# Exploring a minibinder against Helicobacter valyl-tRNA synthetase

The starting design is a 94-residue minibinder that rests its first two helices on a loop-rich patch of Helicobacter valyl-tRNA synthetase. All structures and binding outcomes here are computed predictions, not measurements.

Target sequence, possibly a single domain: MQEFLGFGVVGNFAGHLEQAGESHSFINMKSEEKDAPKGLFPFYIPYENCYLGRCCIDNHKIILPSDLDLRVQAEPEIALECDVKYDEKHLVAKLVPNFFMAFNDASVRNLDAAKLSQKKNFSPASKGIGQKLPIDRFVYGGVCNNFSIASFLKYNNVWHIYGENSKLLKYEFFYQKLLDWIKDQLNHQQDGDSLEALRPFLERHNFPTKMIFAIGATPYMPFAQEHFLQKGDEVVIVAYNHLQYSFEKIQNLLEEDALQAKEHANLSYVYQIVE

Starting binder: RRRFFLGPADALSAMYRLLRKFPRRGGDRLREFIRRNSTEVVDALMTGDADEIRDYIRRFLRRFARETGDGDEGDADDFMDSLSDDEFDRFLRR

Predicted complex (target, then binder):
């Protein structure tokens, strides 16, 4: 498997940061733009000599912490897989998004940790990545214009709508604005409250040329705000072309256990059982 | 040798649970000290070796005393010496 670095974007969908209970962690951060994301956290830095160096991705399950007092929520997101180009000074010069996919950025909520990454990389199975869908152009008018993300949780044998059904265009930063912002964070983010400096990771790992960015969690429906993951729960996150599928059609496919059928290979989804 | 399999969240949570029993009245100060050092704590506890973790926690408490002035290194030693292996292991297991 080709190696990559994994990062997540904090606060790229209106309302989510507050629903996650993380607003205080970032209230003092400076931003040039009111609705800008708050920063990047690392979730996977292969060979890093700490928890970030351990693979946390399992596309079939979420492993909960053994401590039953710790509360975990799924985080439905889109992720981008990008080629990374550097200039002669080894600054990130360009991000080239080639694929997008459904992503689960599951997170511990009630852990008093210095770094957000400690709440994100909580077990060997805390992230899920769906099937890669090709990006034609990462600009307005490209394929991502036509996509939405939906998410669901099965609890006590009943599917609940988990995250708000959301068009990808509703992300606060998207397309070139997002890429420019990510590039700036990779080059310039400083170590501080909740977030690490990122450039030392790039330097220690010889300037990796592939990265995956989870670009922000969508807001929760009321069920998700009050329900923390329990063993036996099933989580589904689906990126779908809303010109080809209605939200109701996605719900029907879910109820029929038909998301994996060959005629639906143009979906990207994560399906994880909570253990 | 006794071994523990601790994930990152369990490691940090175990540290908070164990050190809540530490007898100093500066509980908020110790909790903040753990939080400030949480990356180090997670990595140290994830080694999984009970003896190494126990030695680490003793050194951590000594450092807390030196850096904050809350108690002294003898308090750290007394606390850690008061825990049998069974008692210590129970704190790490939840």
């Amino acid at each position: 498997m080709q190696e990559f670095l994994g990062f997540g974007v904090v606060g790229n969908f209106a309302g989510h940061l507050e629903q996650a209970g993380e607003s205080h962690s970032f209230i003092n951060m400076k931003s040039e733009e009111k609705d800008a994301p708050k920063g990047l956290f690392p979730f996977y830095i292969p060979y890093e000599n700490c928890y970030l160096g351990r693979c946390c991705i399992d596309n079939h399950k979420i492993i909960l912490p053994s401590d039953l007092d710790l509360r975990v929520q799924a985080e439905p997101e889109i992720a981008l897989e990008c080629d990374v180009k550097y200039d002669e000074k080894h600054l990130v010069a360009k991000l080239v998004p080639n694929f997008f996919m459904a992503f689960n950025d599951a997170s511990v909520r009630n852990l008093d940790a210095a770094k957000l990454s400690q709440k994100k990389n909580f077990s060997p199975a805390s992230k899920g990545i769906g099937q890669k869908l090709p990006i034609d152009r990462f600009v307005y008018g490209g394929v991502c214009n036509n996509f939405s993300i939906a998410s669901f949780l099965k609890y006590n044998n009943v599917w609940h709508i988990y995250g708000e059904n959301s068009k990808l265009l509703k992300y606060e930063f998207f397309y070139q604005k997002l890429l420019d912002w990510i590039k700036d964070q990779l080059n310039h983010q400083q170590d501080g409250d909740s977030l690490e400096a990122l450039r030392p990771f790039l330097e220690r790992h010889n300037f990796p040329t592939k990265m995956i960015f989870a670009i922000g969690a969508t807001p929760y429906m009321p069920f998700a705000q009050e329900h923390f993951l329990q063993k036996g729960d099933e989580v589904v996150i689906v990126a779908y072309n809303h010109l080809q599928y209605s939200f109701e059609k996605i719900q029907n496919l879910l109820e029929e256990d038909a998301l994996q059928a060959k005629e639906h290979a143009n979906l990207s989804y994560v399906y994880q059982i909570v253990e | 040798r006794r071994r523990f399999f601790l994930g990152p969240a369990d490691a940090l949570s175990a540290m908070y649970r164990l050190l809540r029993k530490f007898p100093r009245r500066g509980g908020d100060r110790l909790r903040e000290f753990i939080r400030r050092n949480s990356t180090e704590v997670v990595d140290a506890l994830m080694t999984g070796d009970a003896d190494e973790i126990r030695d680490y926690i003793r050194r951590f408490l000594r450092r807390f005393a030196r850096e904050t002035g809350d108690g002294d290194e003898g308090d750290a030693d007394d606390f850690m010496d008061s825990l049998s292996d069974d008692e210590f292991d129970r704190f790490l297991r939840r």

On binder helix 1, Pro8 sits against target Tyr51 and Phe122, while Asp10, Ser13 and Arg17 engage the target loop from Pro65 to Asp67, and Tyr16 reaches target Asp112. On helix 2, Arg31 forms a salt bridge with that same aspartate, and Ser38 and Thr39 hydrogen-bond to target Gln118.

Every substitution is in the binder. Each mutant is built from, and compared with, the best design so far, called the reference.

## Asp10His + Arg35Tyr

What happens when two charged interface residues become rings? Asp10His + Arg35Tyr is predicted to bind far worse. In the reference, Asp10 hydrogen-bonds to target Ser66 and Asp67, and Arg35 lies against target Asp112 and Ala113. The mutant cannot be placed reliably, so its contacts offer no explanation.

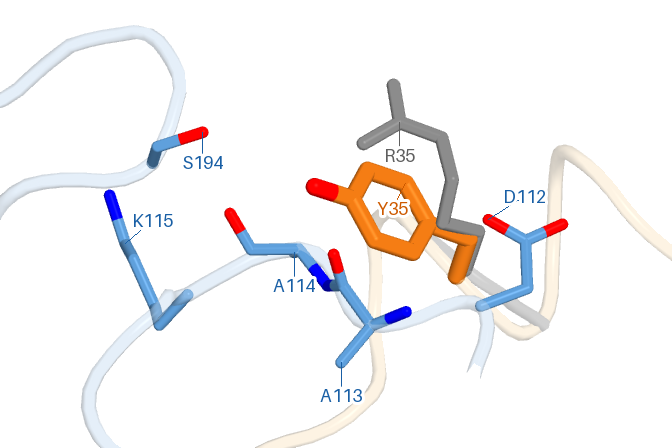
Arg35Tyr, overlaid on the reference pose near target Asp112 to Lys115, with the old side chain gray, the new one orange and target residues blue. Each close-up shows one of several predicted models, with close polar atoms joined by dashes; the description keeps to bonds found in a majority of the models.

## Leu6Asp + Asp55Arg

Do positions without steady target contacts matter? Leu6Asp + Asp55Arg brings a large predicted gain and becomes the reference. Unlike the leucine, Asp6, in the loop before helix 1, touches target Pro124 and hydrogen-bonds through its backbone to target Arg54. Pro8 also picks up target Gln118. Arg55, on helix 3, makes no lasting contact, so a better-seated loop is a plausible cause, though neither substitution is tested alone.

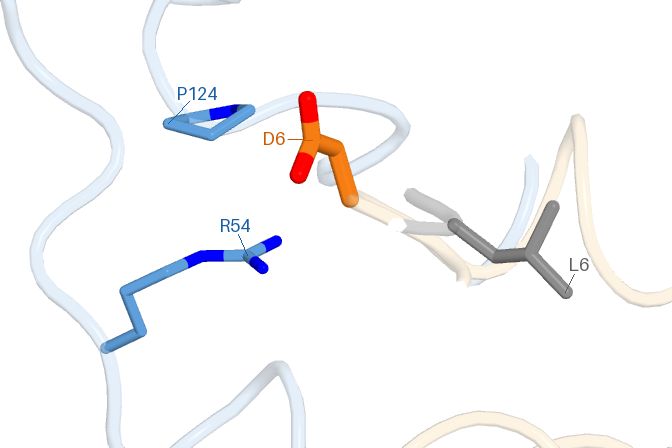
Leu6Asp beside target Arg54 and Pro124.

## Asp10Ala + Tyr16Phe

How does helix 1 fare with fewer polar groups? Asp10Ala + Tyr16Phe scores below the reference. Ala10 loses the hydrogen bonds to target Ser66 and Asp67, and Phe16, lacking a hydroxyl, loses the bond to the backbone of target Asp112. Both now only graze the surface, and either loss could contribute.

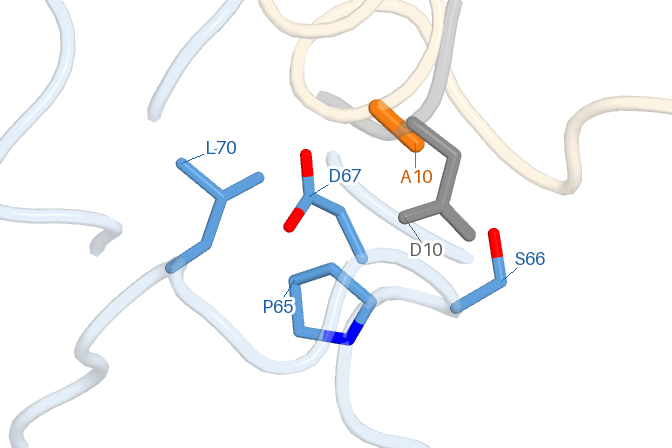
Asp10Ala with target Pro65, Ser66, Asp67 and Leu70.

## Gly48Leu + Phe64Tyr

What about a bulkier loop residue and a hydroxyl on helix 3? Gly48Leu + Phe64Tyr leaves predicted binding about the same. Neither position engages the target before or after, and the reference stays.

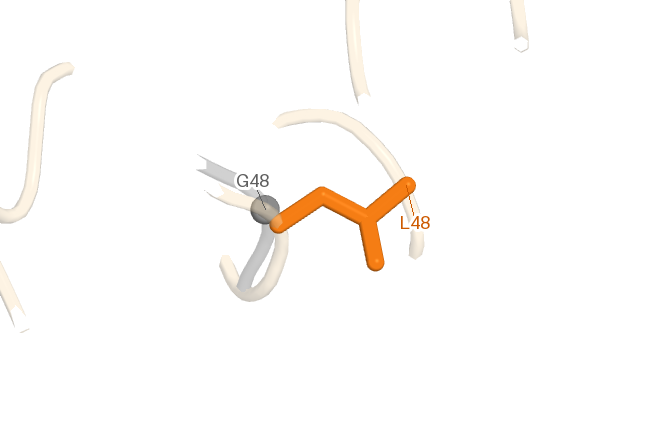
Gly48Leu, with no target residue close enough to draw.

## Asp10Ser + Asp43Asn

Can neutral polar residues stand in for aspartates? Asp10Ser + Asp43Asn is predicted to impair binding. Ser10 still bonds to the backbone of target Ser66 and Asp67, but gives up the bond to the Ser66 side chain and the packing against target Pro65 and Ser66. Position 43, on helix 2, skims target Cys50 either way, which suggests that the shorter serine is the problem.

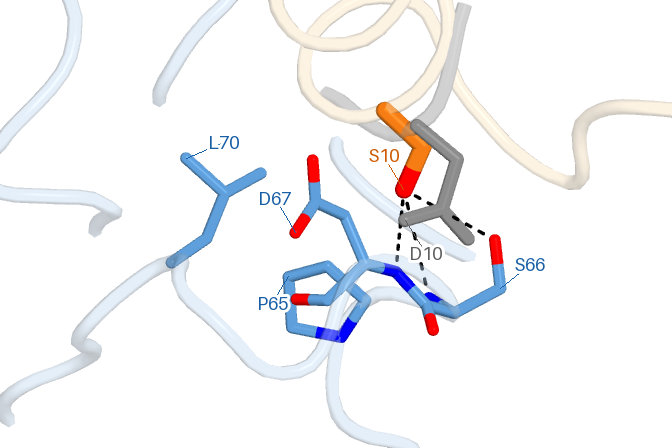
Asp10Ser near target Pro65, Ser66, Asp67 and Leu70.

## Pro8Phe + Thr39His + Arg94Phe

Is there room for more aromatic rings? Pro8Phe + Thr39His + Arg94Phe scores far below the reference. Pro8 had nestled among target Tyr51, Gln118, Asn121 and Phe122, Thr39 had bonded to target Gln118, and the terminal Arg94 had brushed target Ser66. Crowding is possible, but no dependable binding arrangement emerges to show it.

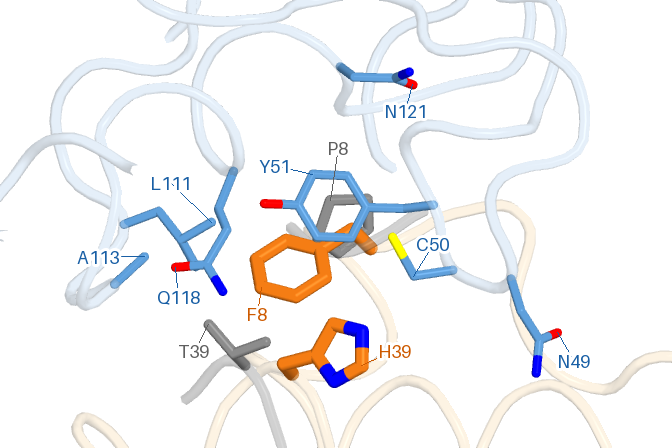
Pro8Phe + Thr39His, with target residues including Tyr51, Gln118 and Asn121.

## Arg1Ser + Phe64Tyr

Does changing the first residue along with helix 3 register? Arg1Ser + Phe64Tyr scores level with the reference and is not kept. Old and new residues alike lack lasting target contacts.

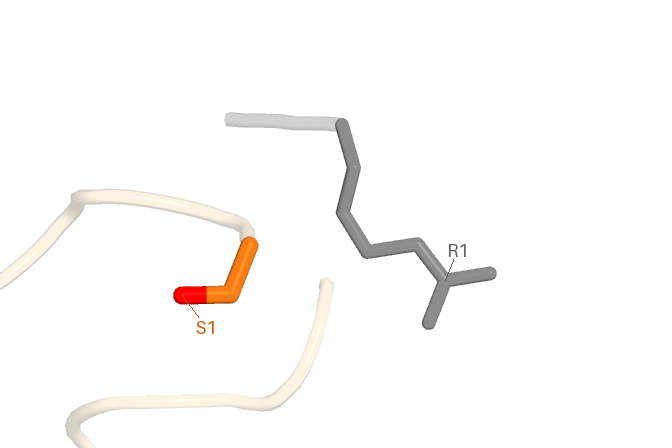
Arg1Ser, with the old binder overlaid on the new pose and no target residue nearby.

## Tyr16Asn + Ser38Phe

What if helix 1 gives up a ring and helix 2 takes one on? The predicted loss from Tyr16Asn + Ser38Phe is large. Asn16 no longer holds target Asp112. Phe38 leans on target Ala113 and Gln118, but has no hydroxyl to reproduce serine's hydrogen bonds to target Gln118 and the Ala114 backbone. The new packing apparently cannot offset these losses.

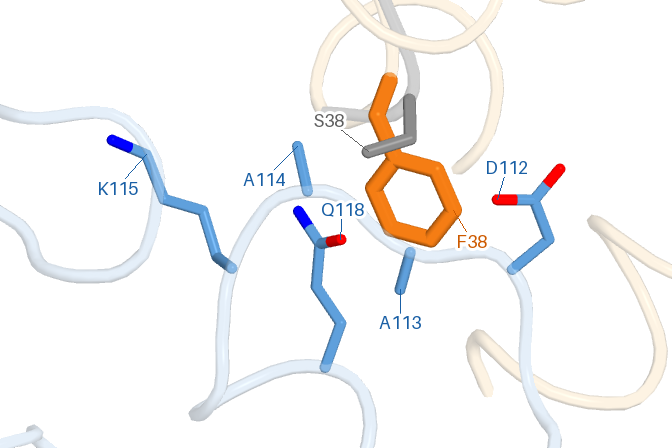
Ser38Phe beside target Asp112 to Lys115 and Gln118.

## Asp10Tyr + Ser38Thr + Val42Ile

How do larger side chains on both helices do? Asp10Tyr + Ser38Thr + Val42Ile is predicted to bind worse. Thr38 keeps serine's hydrogen bonds and adds packing, while Ile42 retains target Tyr51 and reaches target Gln118. Tyr10 touches target Ser66 and Asp67 without bonding to them, making it the likeliest cause, though it is not isolated.

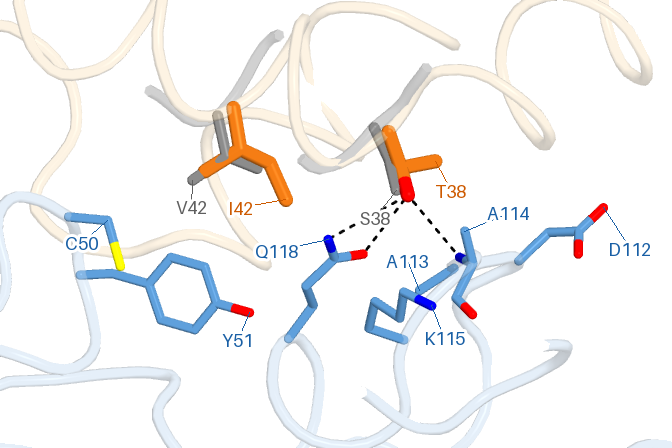
Ser38Thr + Val42Ile, with target residues including Tyr51, Ala114 and Gln118.

## Tyr56Phe + Phe64Tyr + Asp72Ser

What comes of moving a hydroxyl along helix 3 and removing a loop charge? Tyr56Phe + Phe64Tyr + Asp72Ser is predicted to improve binding, and all three substitutions join the reference. None of these positions steadily touches the target before or after, so contacts do not explain the gain. An effect on the binder's own fold is one possibility.

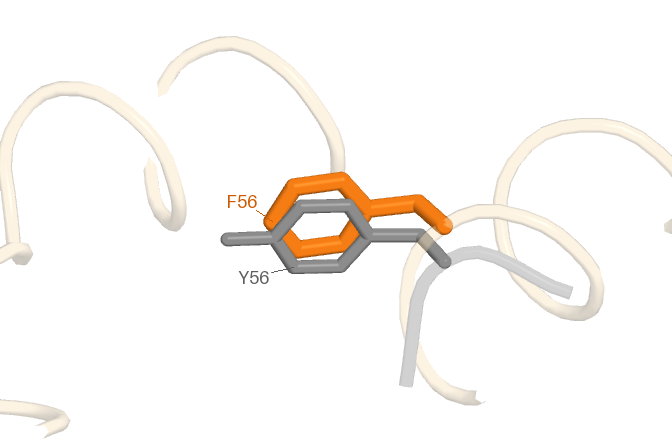
Tyr56Phe, with no target residue within drawing range.

## Ser13Tyr + Arg36Leu

Would more hydrophobic surface suit the two helices? Ser13Tyr + Arg36Leu produces a large predicted loss. Tyr13 trades serine's hydrogen bond to target Asp67 for one to target Asp69, and spreads onto target Leu70 and Leu111. Leu36 drops a faint contact with target Ala114. Meanwhile, Pro8 loses target Phe122 and Ala9 loses target Pro65, suggesting that helix 1 shifts.

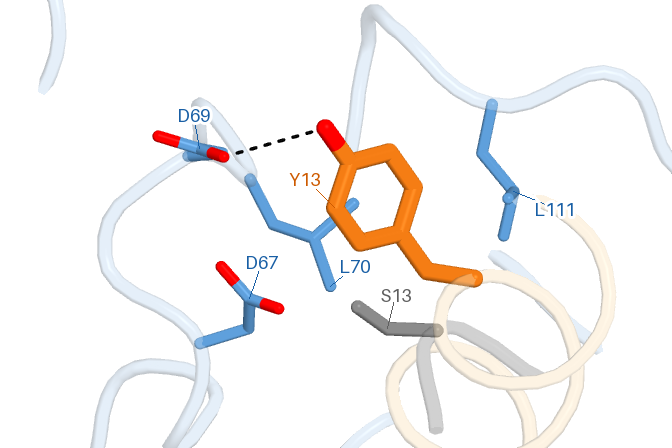
Ser13Tyr among target Asp67, Asp69, Leu70 and Leu111.

## Tyr16Phe + Ser38Gln

How does a plain ring pair with a longer polar side chain? Tyr16Phe + Ser38Gln is predicted to bind much worse. Phe16 rests on target Leu111 instead of bonding to target Asp112. Gln38 bonds to the target backbone at Asp112 and Ala114 but lets go of target Gln118, and Asp10 loses its bond to the target Ser66 side chain. The placement of hydrogen bonds seems to matter.

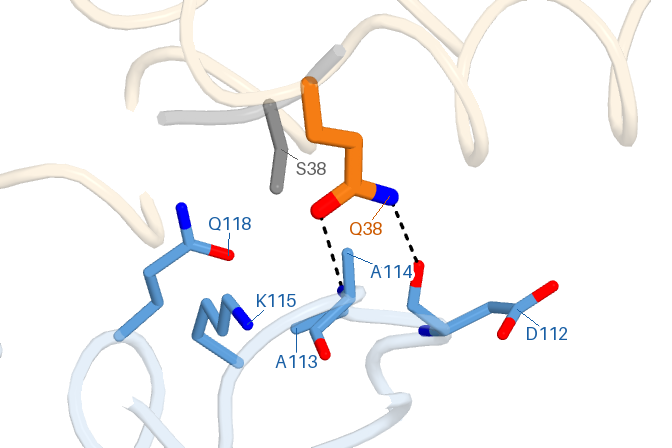
Ser38Gln with target Asp112 to Lys115 and Gln118.

## Arg36Phe + Thr39Arg

What if an arginine moves one turn along helix 2? Arg36Phe + Thr39Arg is predicted to impair binding severely. Position 36 only brushes target Ala114 in either form. Arg39 loses threonine's hydrogen bond to target Gln118 and merely skims target Lys115, Gln118 and Glu196, so it may be too long for this spot.

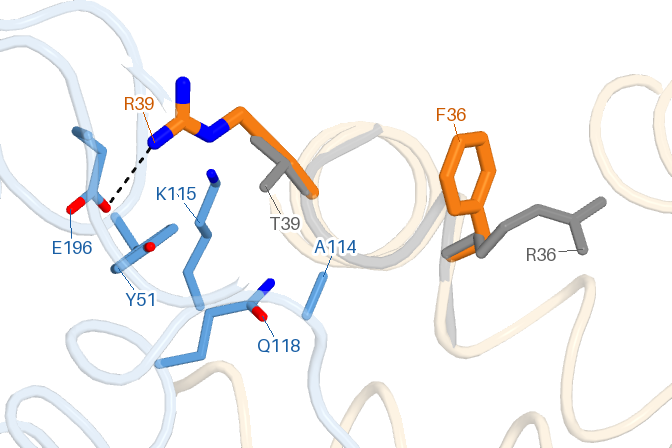
Arg36Phe + Thr39Arg near target Tyr51, Ala114, Lys115, Gln118 and Glu196.

## Phe5Arg + Pro8His + Asp10Glu

How does the start of helix 1 respond to new polar side chains? Phe5Arg + Pro8His + Asp10Glu scores far below the reference. Arg5 loses a light touch on target Arg54, while His8 adds hydrogen bonds to target Arg54, Gln118 and Asn121. Glu10 holds the backbone of target Ser66 but not its side chain. Binder Asp6, Ala9 and Ser13 all lose packing, so the new bonds may come at the cost of overall fit.

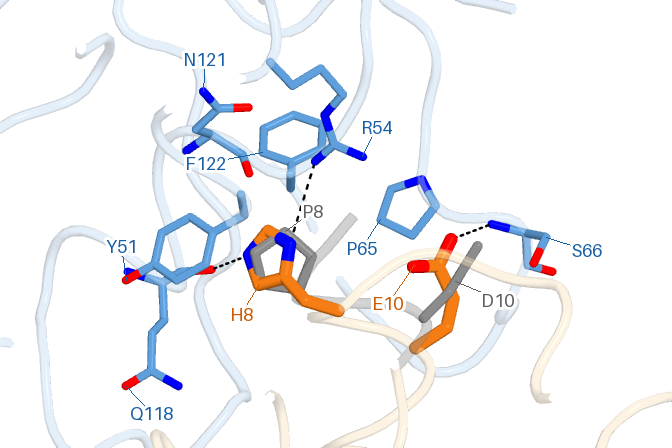
Pro8His + Asp10Glu, with target residues including Arg54, Ser66, Gln118 and Asn121.

## Asp6Ala + Asp10Phe + Ser13Gly

Can this region work with less polarity? Asp6Ala + Asp10Phe + Ser13Gly gives a large predicted loss. Ala6 still meets target Pro124. Phe10 lies against target Pro65, Ser66 and Ser123 without aspartate's hydrogen bonds, and Gly13 loses the bond to target Asp67. Those missing polar links probably contribute.

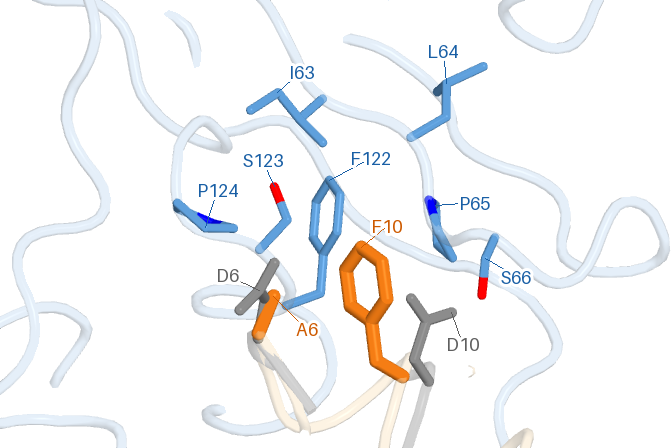
Asp6Ala + Asp10Phe, with target residues including Pro65, Ser66, Ser123 and Pro124.

## Leu6Asp + Asp55Arg + Tyr56Phe + Phe64Tyr + Asp72Ser

The best design overall carries these five substitutions. It is predicted to bind far better than the start, with a confidently modelled interface.

Final binder: RRRFFDGPADALSAMYRLLRKFPRRGGDRLREFIRRNSTEVVDALMTGDADEIRRFIRRFLRRYARETGDGSEGDADDFMDSLSDDEFDRFLRR

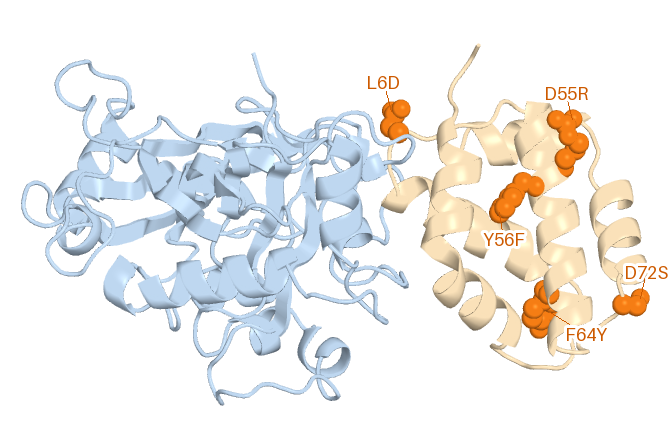
The whole complex, with the target pale blue, the binder pale orange and side chains that differ from the start as orange spheres.

## What this target wants from a binder

The predictions favor precisely placed hydrogen bonds to the target's loops. On binder helix 1, that means aspartate at 10 for target Ser66, serine at 13 for target Asp67, and tyrosine at 16 for the backbone of target Asp112, with a compact proline at 8. Every mutant replacing Asp10 scores lower, although each carries other substitutions too.

On helix 2, they favor small hydroxyl side chains at 38 and 39, facing target Gln118. Supporting contacts include salt bridges from Arg17 and Arg31 to target Asp67 and Asp112, respectively, and hydrophobic packing of Val42 and Met46 against target Tyr51.

The predictions argue against adding bulk at binder positions 8, 10, 13, 38 and 39, or stripping the polar groups that bond to the target. The predicted gains come from leaving that core intact and changing its surroundings, in the binder's loops and helix 3.